# Reading a Nanobody Interface on a YraN Family Protein, One Candidate at a Time

The target is a YraN family protein from Bdellovibrionales, and the sequence shown may be only one domain of it. The binder is a nanobody, a single antibody domain that reaches its target mainly through three loops, CDR1 to CDR3. Every structure and every outcome below is a computational prediction; none comes from an assay.

Target sequence: MIFLLQKNNWVLEFQRFKTVVAEVDLIFSKDDRIFLIEVKKLNDDWRAFQRVGRNQYFSLQKNLVYLSTRLPAFRFESFVCWVDRLNRISFVRVD

Starting design: DVQLQASGGGSVQAGGSLRLSCVASQNISSIFSIGWYRQVPGSQRERVALIMDDRIDYAGSVEGRFTISRDNAKNSIYLQMNNLKPEDSAVYYCRALYYGRYWGQGTQVTVSS

The two are predicted to dock like this:
Amino acid sequence: MIFLLQKNNWVLEFQRFKTVVAEVDLIFSKDDRIFLIEVKKLNDDWRAFQRVGRNQYFSLQKNLVYLSTRLPAFRFESFVCWVDRLNRISFVRVD
Amino acid sequence: DVQLQASGGGSVQAGGSLRLSCVASQNISSIFSIGWYRQVPGSQRERVALIMDDRIDYAGSVEGRFTISRDNAKNSIYLQMNNLKPEDSAVYYCRALYYGRYWGQGTQVTVSS
């Protein structure tokens, strides 16, 4: 996942970034965009695609608000990234 | 605008040390994110060490060997690079996130076997 995004000129900014409100697994940037990414493992091949958990959604939204007020010139987007047992990757936009 | 001026690059044999410096034109304590990236020709710039909201993160390849620090009085950050390897050879850039994305000019680090 990280390698693929970097091939497309996405810059890894931080891993496991803890703010006063919540933790973000990965922060990437490209140009004026900042991407907050939560990474989830699929223990079952398909069930996790059906929904983003309420707590995870709120955690991403809290950090989106927190970081956007400190970096007001950037546009923030949030994603959940699902990784299965075969290291296949799916992104789901959450914002 | 934030102006960033990096210095301290050079040539060194493997196992050696270098210290990079970056001076900012803005009060560094007000800059939310500042740190070091490096680039080898033909590759993307990669994060080396970053300070964001007073937290520090290192790339796995340099952890334990490199140390980032901040001196607010001198409006500077530093990268102490110990036990250098040929794989560390790159152009090193100082970068800040503030009201925009600001890059300093690169400083070349060359590590010979």
């Amino acid at each position: 996942m990280i390698f693929l995004l970097q091939k497309n000129n996405w810059v890894l900014e931080f891993q496991r970034f803890k703010t006063v409100v919540a933790e973000v697994d990965l922060i990437f940037s490209k140009d004026d965009r900042i991407f907050l990414i939560e990474v989830k493992k699929l223990n079952d091949d398909w069930r996790a695609f059906q929904r983003v958990g309420r707590n995870q959604y709120f955690s991403l939204q809290k950090n989106l608000v927190y970081l956007s007020t400190r970096l007001p010139a950037f546009r923030f987007e949030s994603f959940v990234c699902w990784v299965d047992r075969l290291n296949r990757i799916s992104f789901v936009r959450v914002d | 605008d934030v102006q960033l001026q990096a210095s301290g690059g050079g040539s060194v044999q493997a196992g050696g040390s270098l210290r990079l410096s970056c001076v900012a034109s803005q009060n560094i304590s007000s800059i939310f994110s500042i740190g070091w990236y490096r680039q080898v020709p033909g590759s993307q710039r990669e994060r080396v060490a970053l300070i964001m909201d007073d937290r520090i993160d290192y790339a796995g390849s340099v952890e334990g060997r490199f140390t980032i620090s901040r001196d607010n009085a001198k409006n500077s950050i530093y990268l102490q690079m110990n036990n250098l390897k040929p794989e560390d050879s790159a152009v090193y850039y100082c970068r800040a996130l503030y009201y925009g994305r600001y890059w300093g000019q690169g400083t070349q680090v060359t590590v010979s076997s």

Residues are numbered sequentially along each chain, so antibody numbering schemes do not apply.

In the modelled starting complex, the nanobody lies along a target strand running from Val11 to Arg16 and reaches the neighbouring loops and a helix. In CDR1, binder Phe32 packs against target Leu67, Arg70 and Leu71. In CDR2, Leu50 and Met52 cover target Phe14, with Met52 also touching Phe17. Asp53 hydrogen-bonds to target Tyr66, Arg55 meets Phe17 and Lys18, and Asp57 bonds to the backbone of Gln15. In CDR3, Arg95 and Arg101 both form salt bridges with target Glu13, while Leu97 packs on Leu71 and Phe74 and Tyr99 on Pro72. Framework residues Tyr37, Gln44 and Arg47 add contacts along the strand.

This design is the first template. Each candidate changes the current template and is compared with it.

## 1. Asparagine at position 101

What happens with asparagine in place of Arg101, near the end of CDR3? The candidate is inferior to the template by the score, so Arg101 stays. In the template, this arginine forms a salt bridge with target Glu13 and hydrogen bonds to Ser29 and the backbone of Asp31. The model gives no reliable placement for Asn101. Asparagine is shorter and uncharged, so it cannot renew the salt bridge, which may explain the drop.

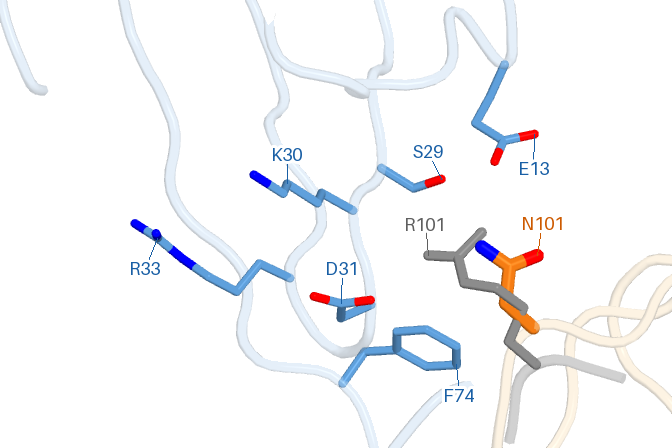
Asparagine in place of Arg101, with target residues Glu13, Ser29, Lys30, Asp31, Arg33 and Phe74; the old side chain is gray, the new one orange and the target blue. Only one of the repeated predictions is pictured each time, with dashes for its possible hydrogen bonds; the discussion ignores those that don't recur across predictions.

## 2. Tyrosine at position 95

Can an aromatic residue serve at the start of CDR3, with tyrosine in place of Arg95? This replacement is predicted to impair binding, and the template is kept. Arg95 pairs with target Glu13 through a salt bridge. The new side chain has no dependable modelled position, but tyrosine carries no positive charge to offer an acidic partner, and that is the likely cost.

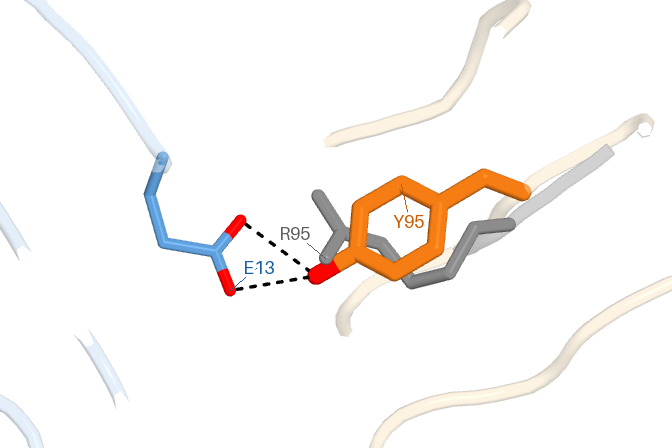
Tyrosine in place of Arg95, beside target Glu13.

## 3. Arginine at position 97

If charge matters nearby, what does arginine in place of Leu97 do in the middle of CDR3? The candidate is less likely to bind, by the model, and is set aside. Leu97 packs on target Leu71 and Phe74, two hydrophobic side chains. No trustworthy pose shows where Arg97 would go. A plausible reason for the loss is that a charged group is a poor substitute for a greasy one against such a surface.

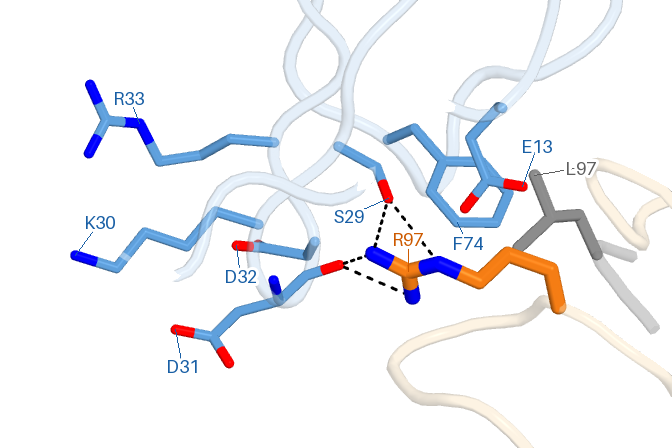
Arginine in place of Leu97, with target residues Glu13, Ser29, Lys30, Asp31, Asp32, Arg33 and Phe74.

## 4. Lysine at 95 with tyrosine at 101

Suppose both arginines facing target Glu13 change at once: lysine in place of Arg95 and tyrosine in place of Arg101. Predicted affinity decreases, and the template does not move. Lysine preserves the positive charge at 95, whereas tyrosine gives up the one at 101, along with a group that bonds to Ser29 and the backbone of Asp31. Neither new side chain is confidently placed. The pair was tested together, so the loss cannot be divided between them.

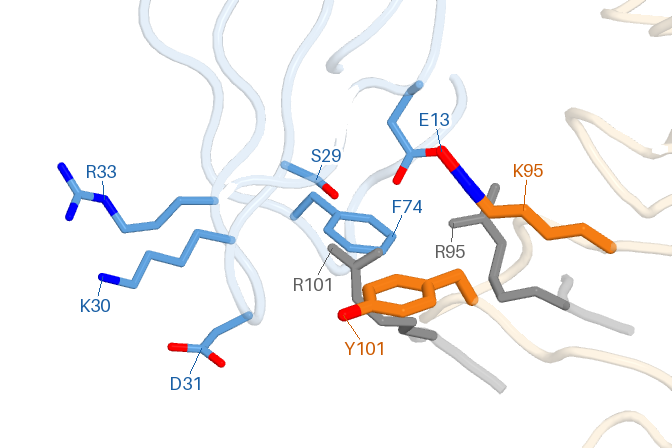
Lysine in place of Arg95 and tyrosine in place of Arg101, with target residues Glu13, Ser29, Lys30, Asp31, Arg33 and Phe74.

## 5. Glutamine at position 55

In CDR2, Arg55 packs on target Phe17 and Lys18 and hydrogen-bonds to the backbone of Lys18. What does glutamine in place of Arg55 change? The replacement is predicted to improve binding, and Gln55 enters the template. It keeps all the contacts of the arginine and adds packing on Phe14, although binder Leu50 gives up its own contact with Phe14. Glutamine is polar but neutral, so one likely benefit is that it no longer sets a positive charge beside positively charged Lys18.

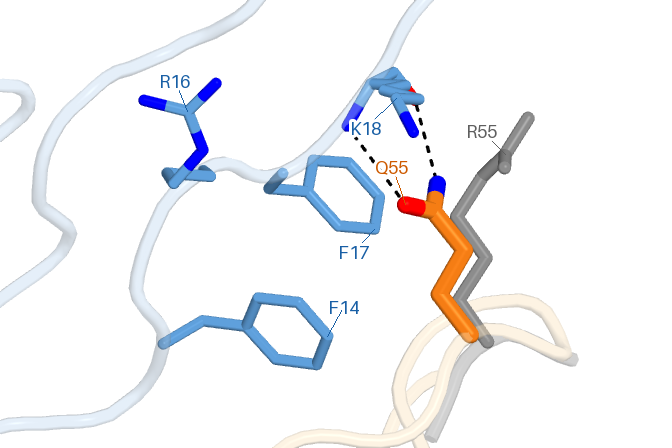
Glutamine in place of Arg55, with target residues Phe14, Arg16, Phe17 and Lys18.

## 6. Phenylalanine at 98 with leucine at 100

Would more hydrophobic surface help the tip of CDR3, with phenylalanine in place of Tyr98 and leucine in place of Gly100? The candidate is far inferior by the score, and the template stands. Tyr98 only grazes target Leu71 and Phe74, and Gly100 only grazes Ala73 and Phe74, so there was little contact to lose. Neither new residue has a confident pose. Leucine is much bulkier than glycine and might disturb the loop, but the paired test leaves that open.

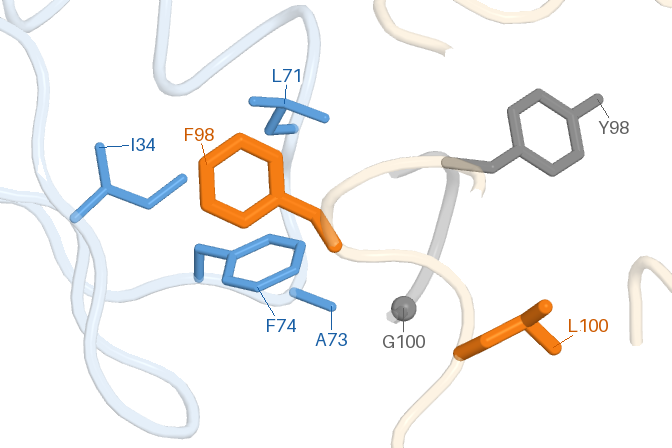
Phenylalanine in place of Tyr98 and leucine in place of Gly100, laid onto the earlier design's pose, with target residues Ile34, Leu71, Ala73 and Phe74.

## 7. Glycine at position 55

How much does the side chain at 55 matter in the current template? Glycine in place of Gln55 is the direct probe. It is predicted to diminish binding by a wide margin, so Gln55 remains. That glutamine packs on target Phe14, Phe17 and Lys18 and bonds to the backbone of Lys18. Glycine has no side chain to do any of this, which fits the large drop, though the model offers no confident view of the variant.

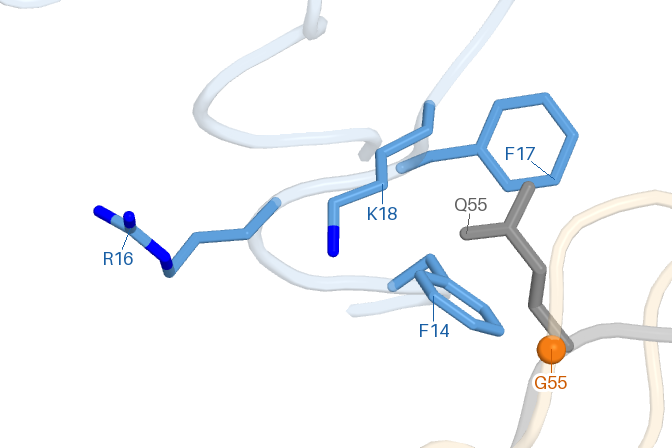
Glycine in place of Gln55, laid onto the earlier design's pose, with target residues Phe14, Arg16, Phe17 and Lys18.

## 8. Alanine at position 98

What if Tyr98 is simply trimmed, with alanine in place of the tyrosine? By the score the candidate is about level with the template, which is left unchanged. Both side chains make only marginal contact with target Leu71 and Phe74. Removing the ring therefore appears to take little away from the interface.

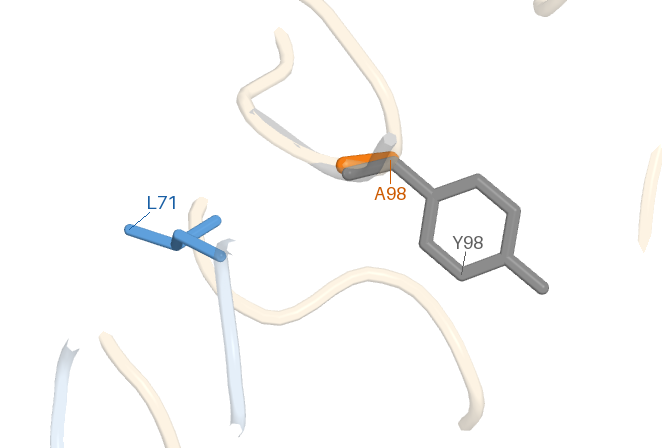
Alanine in place of Tyr98, near target Leu71.

## 9. Alanine at position 53

Does the same trimming work in CDR2, with alanine in place of Asp53? Here the candidate is less likely to bind, by the model, and Asp53 is retained. The aspartate packs on target Phe17 and hydrogen-bonds to Tyr66. Alanine's small nonpolar side chain cannot form that hydrogen bond, a probable reason for the decline. Its modelled position is too uncertain to show what replaces it.

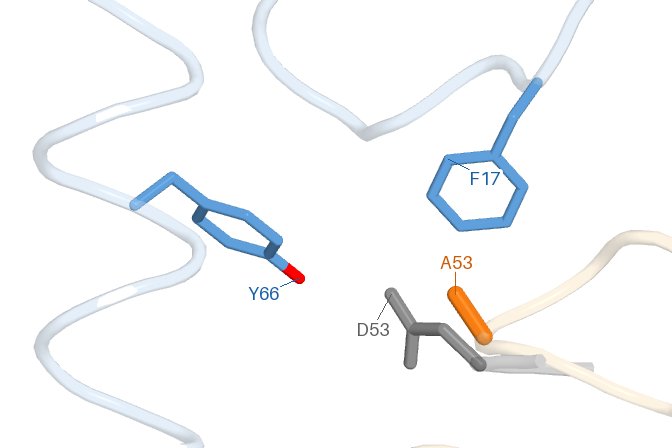
Alanine in place of Asp53, with target residues Phe17 and Tyr66.

## 10. Glycine at 55 and 99

Two side chains now disappear together: glycine in place of Gln55 and glycine in place of Tyr99. What follows? Predicted affinity decreases, and neither replacement is kept. Gln55 holds the Phe14, Phe17 and Lys18 patch, while Tyr99 packs on target Pro72. No reliable pose exists for either glycine. Glycine at 55 was already costly alone, so this result says little about what Tyr99 contributes.

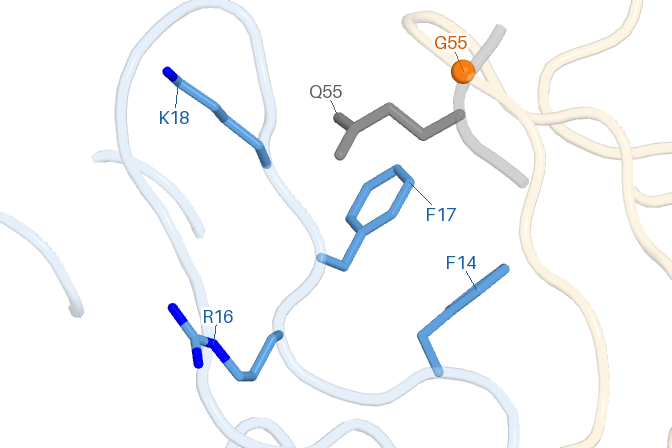
Close-up of glycine in place of Gln55, from the candidate that also carries glycine in place of Tyr99, with target residues Phe14, Arg16, Phe17 and Lys18.

## 11. Aspartate at position 98

Position 98 can also be given a charge: how does aspartate in place of Tyr98 fare? The score hardly distinguishes the candidate from the template, and Tyr98 stays. Like the tyrosine, Asp98 just brushes target Leu71 and Phe74. With so little contact, even a negative charge seems to matter little here.

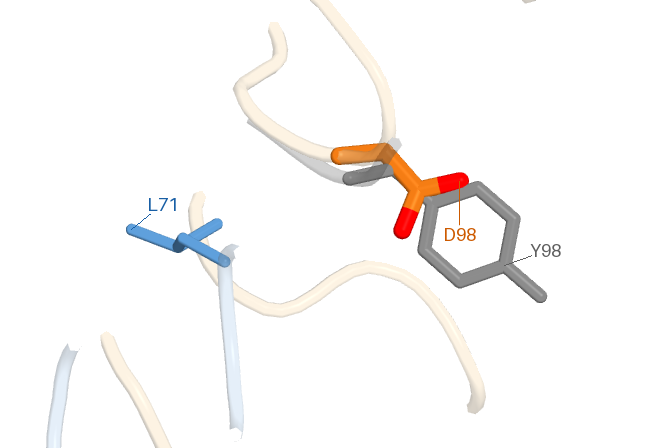
Aspartate in place of Tyr98, near target Leu71.

## 12. Aspartate at position 101

Arg101 still forms its salt bridge with target Glu13, bonds to Ser29 and the backbone of Asp31, and packs on Phe74. What does aspartate in place of Arg101 do, reversing the charge? The candidate is superior by the score, and Asp101 joins the template. Only the packing on Phe74 survives at this position. Elsewhere, binder Tyr37 now packs on Glu13 and Arg47 hydrogen-bonds to the backbone of Glu13, while Arg47 loses its packing on Leu12. These shifts do not clearly explain the gain, since the salt bridge is gone and an acid now sits in its place.

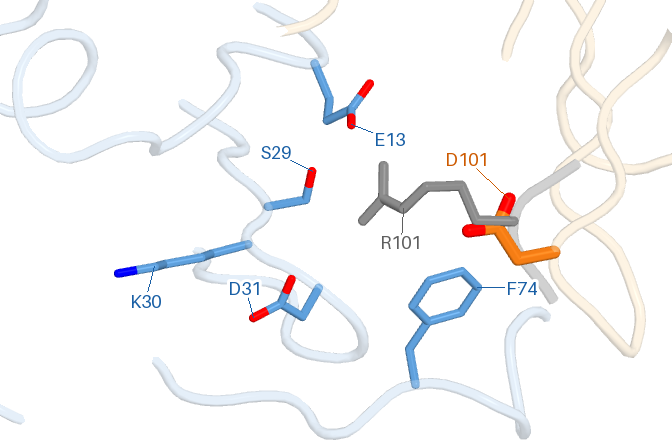
Aspartate in place of Arg101, with target residues Glu13, Ser29, Lys30, Asp31 and Phe74.

## 13. Leucine at 53 with proline at 95

Consider leucine in place of Asp53 together with proline in place of Arg95. Can the interface absorb both? The pair is predicted to impair binding severely, and the template is unchanged. Asp53 supplies the hydrogen bond to target Tyr66, and Arg95 the salt bridge to Glu13. Leucine and proline are both nonpolar and can replace neither interaction. No confident pose is available, and the two effects remain mixed.

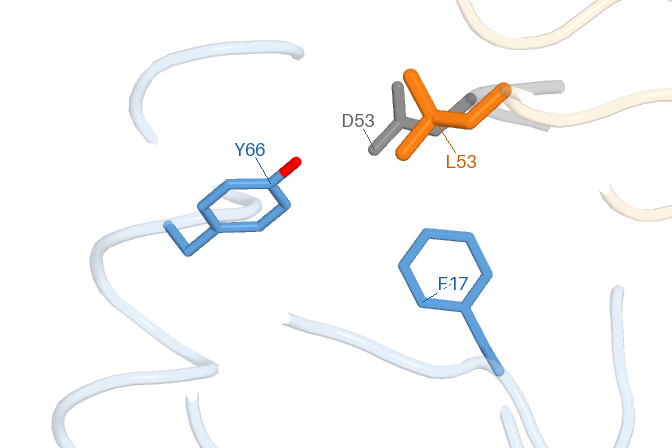
Close-up of leucine in place of Asp53, from the candidate that also carries proline in place of Arg95, laid onto the earlier design's pose with target residues Phe17 and Tyr66.

## 14. Leucine at position 101

Asp101 touches target Phe74, a hydrophobic residue. Would leucine in place of Asp101 suit it better? The candidate is much less likely to bind, by the model, so the aspartate stays. Leu101 still packs on Phe74, and binder Arg47 regains its packing on Leu12. In exchange, Tyr37 loses Glu13 and Gln44 loses Asn9. Contact with Phe74 is evidently not enough, and the polar character of the aspartate may be what is missed.

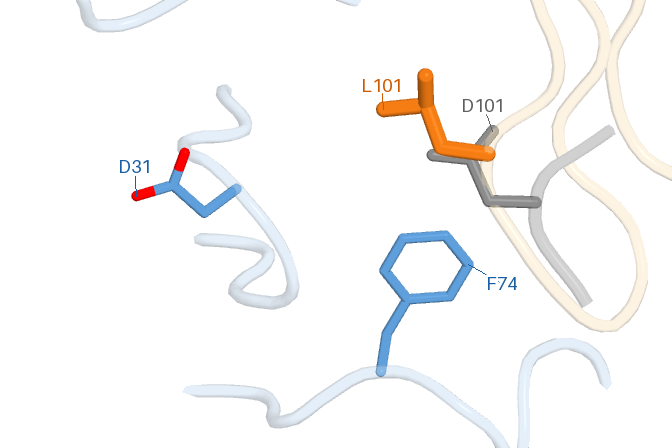
Leucine in place of Asp101, with target residues Asp31 and Phe74.

## 15. Methionine at position 32

In CDR1, how replaceable is the aromatic ring if methionine stands in place of Phe32? Predicted affinity decreases sharply, and Phe32 is kept. The phenylalanine packs on target Leu67, Arg70 and Leu71. Methionine is hydrophobic too, so the loss may reflect the missing aromatic ring, but its placement is not modelled with confidence.

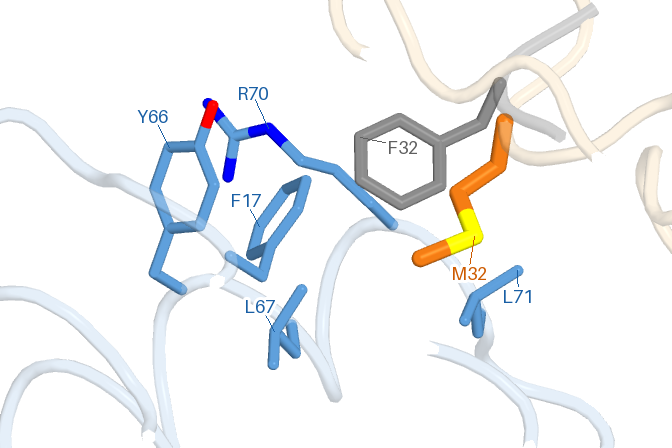
Methionine in place of Phe32, laid onto the earlier design's pose, with target residues Phe17, Tyr66, Leu67, Arg70 and Leu71.

## 16. Methionine at 97 with threonine at 98

Two neighbours in CDR3 change next: methionine in place of Leu97 and threonine in place of Tyr98. Does the template gain from them? The pair is predicted to boost binding, and both replacements are carried forward. Met97 packs on target Phe74 as Leu97 did, and Thr98 skims Arg70, Leu71 and Pro72 just as the tyrosine did. Binder Tyr99 loses its packing on Pro72. The contacts do not explain the gain, and neither replacement can claim it alone.

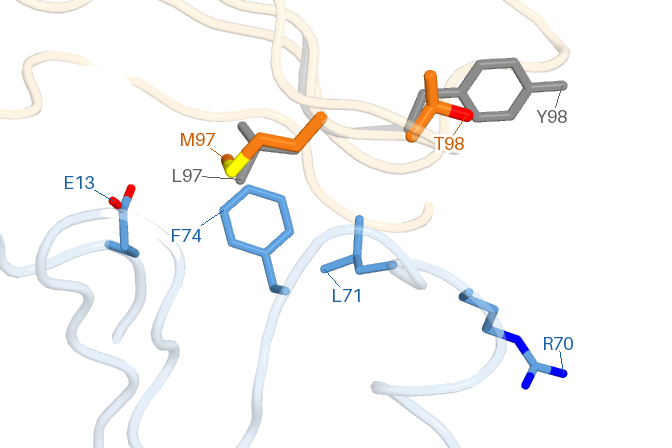
Methionine in place of Leu97 and threonine in place of Tyr98, with target residues Glu13, Arg70, Leu71 and Phe74.

## 17. Lysine at position 99

With Tyr99 now only skirting target Pro72 and Ala73, what does lysine in place of Tyr99 do? The outcome is essentially even with the template, which keeps its tyrosine. Lys99 makes the same marginal contacts. So light a touch gives a side chain little to contribute, which may be why the swap hardly registers.

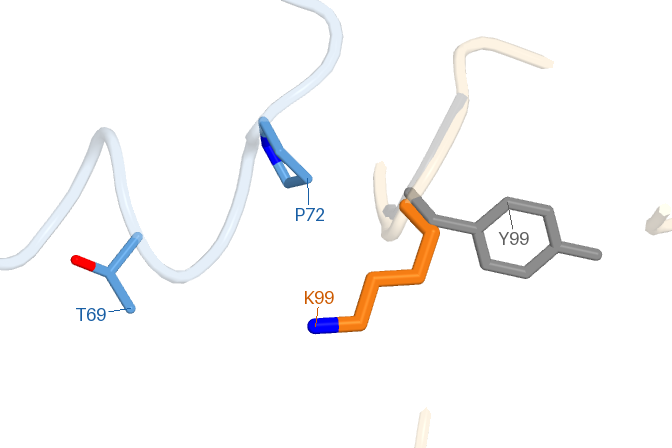
Lysine in place of Tyr99, with target residues Thr69 and Pro72.

## The best design

The overall best is the template left standing after the lysine test. It differs from the starting design by glutamine at 55, methionine at 97, threonine at 98 and aspartate at 101, and it is far superior to that start by the score.

Best design: DVQLQASGGGSVQAGGSLRLSCVASQNISSIFSIGWYRQVPGSQRERVALIMDDQIDYAGSVEGRFTISRDNAKNSIYLQMNNLKPEDSAVYYCRAMTYGDYWGQGTQVTVSS

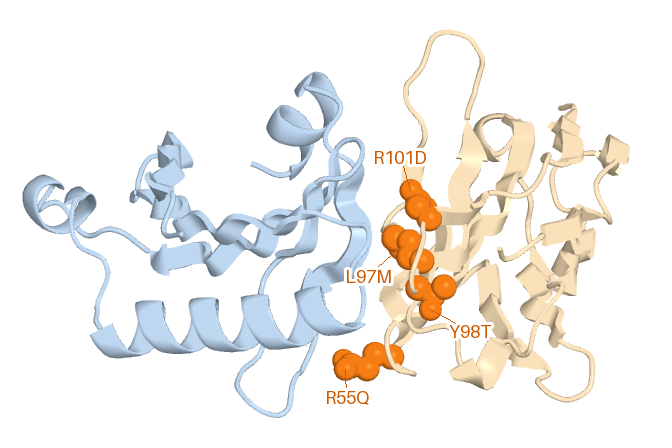
The whole final complex, with the target in pale blue, the binder in pale orange and the side chains that differ from the start as orange spheres.

## What this target wants from a binder

The predictions favor a binder that meets target Glu13 with a positive charge and covers the target's hydrophobic side chains. At position 95, arginine is the safest choice: tyrosine alone is worse, and the lysine and proline versions also lose, though each came with a second change. Position 32 calls for phenylalanine against Leu67, Arg70 and Leu71, since even hydrophobic methionine costs a great deal.

In CDR2, position 53 favors aspartate, which can reach Tyr66 as well as Phe17. Position 55 favors a neutral polar side chain long enough to cover Phe14, Phe17 and Lys18: glutamine improves on arginine, and glycine loses heavily.

Position 97 needs a hydrophobic side chain facing Phe74. Arginine does poorly there, while methionine belongs to a successful pair without being proven better than leucine. Position 101 favors aspartate, for reasons the contacts leave unclear; asparagine fell short of the original arginine, and leucine fell far short of aspartate.

Positions 98 and 99 touch the target lightly and offer more freedom. Alanine and aspartate are tolerated at 98, and lysine at 99. Bulk at the tip of CDR3 deserves caution, because phenylalanine at 98 with leucine at 100 did very badly, though which one is to blame is unknown. Tyr37, Gln44, Arg47, Leu50, Met52 and Asp57 also line the modelled interface, but none was varied, so their importance is inferred from contacts alone.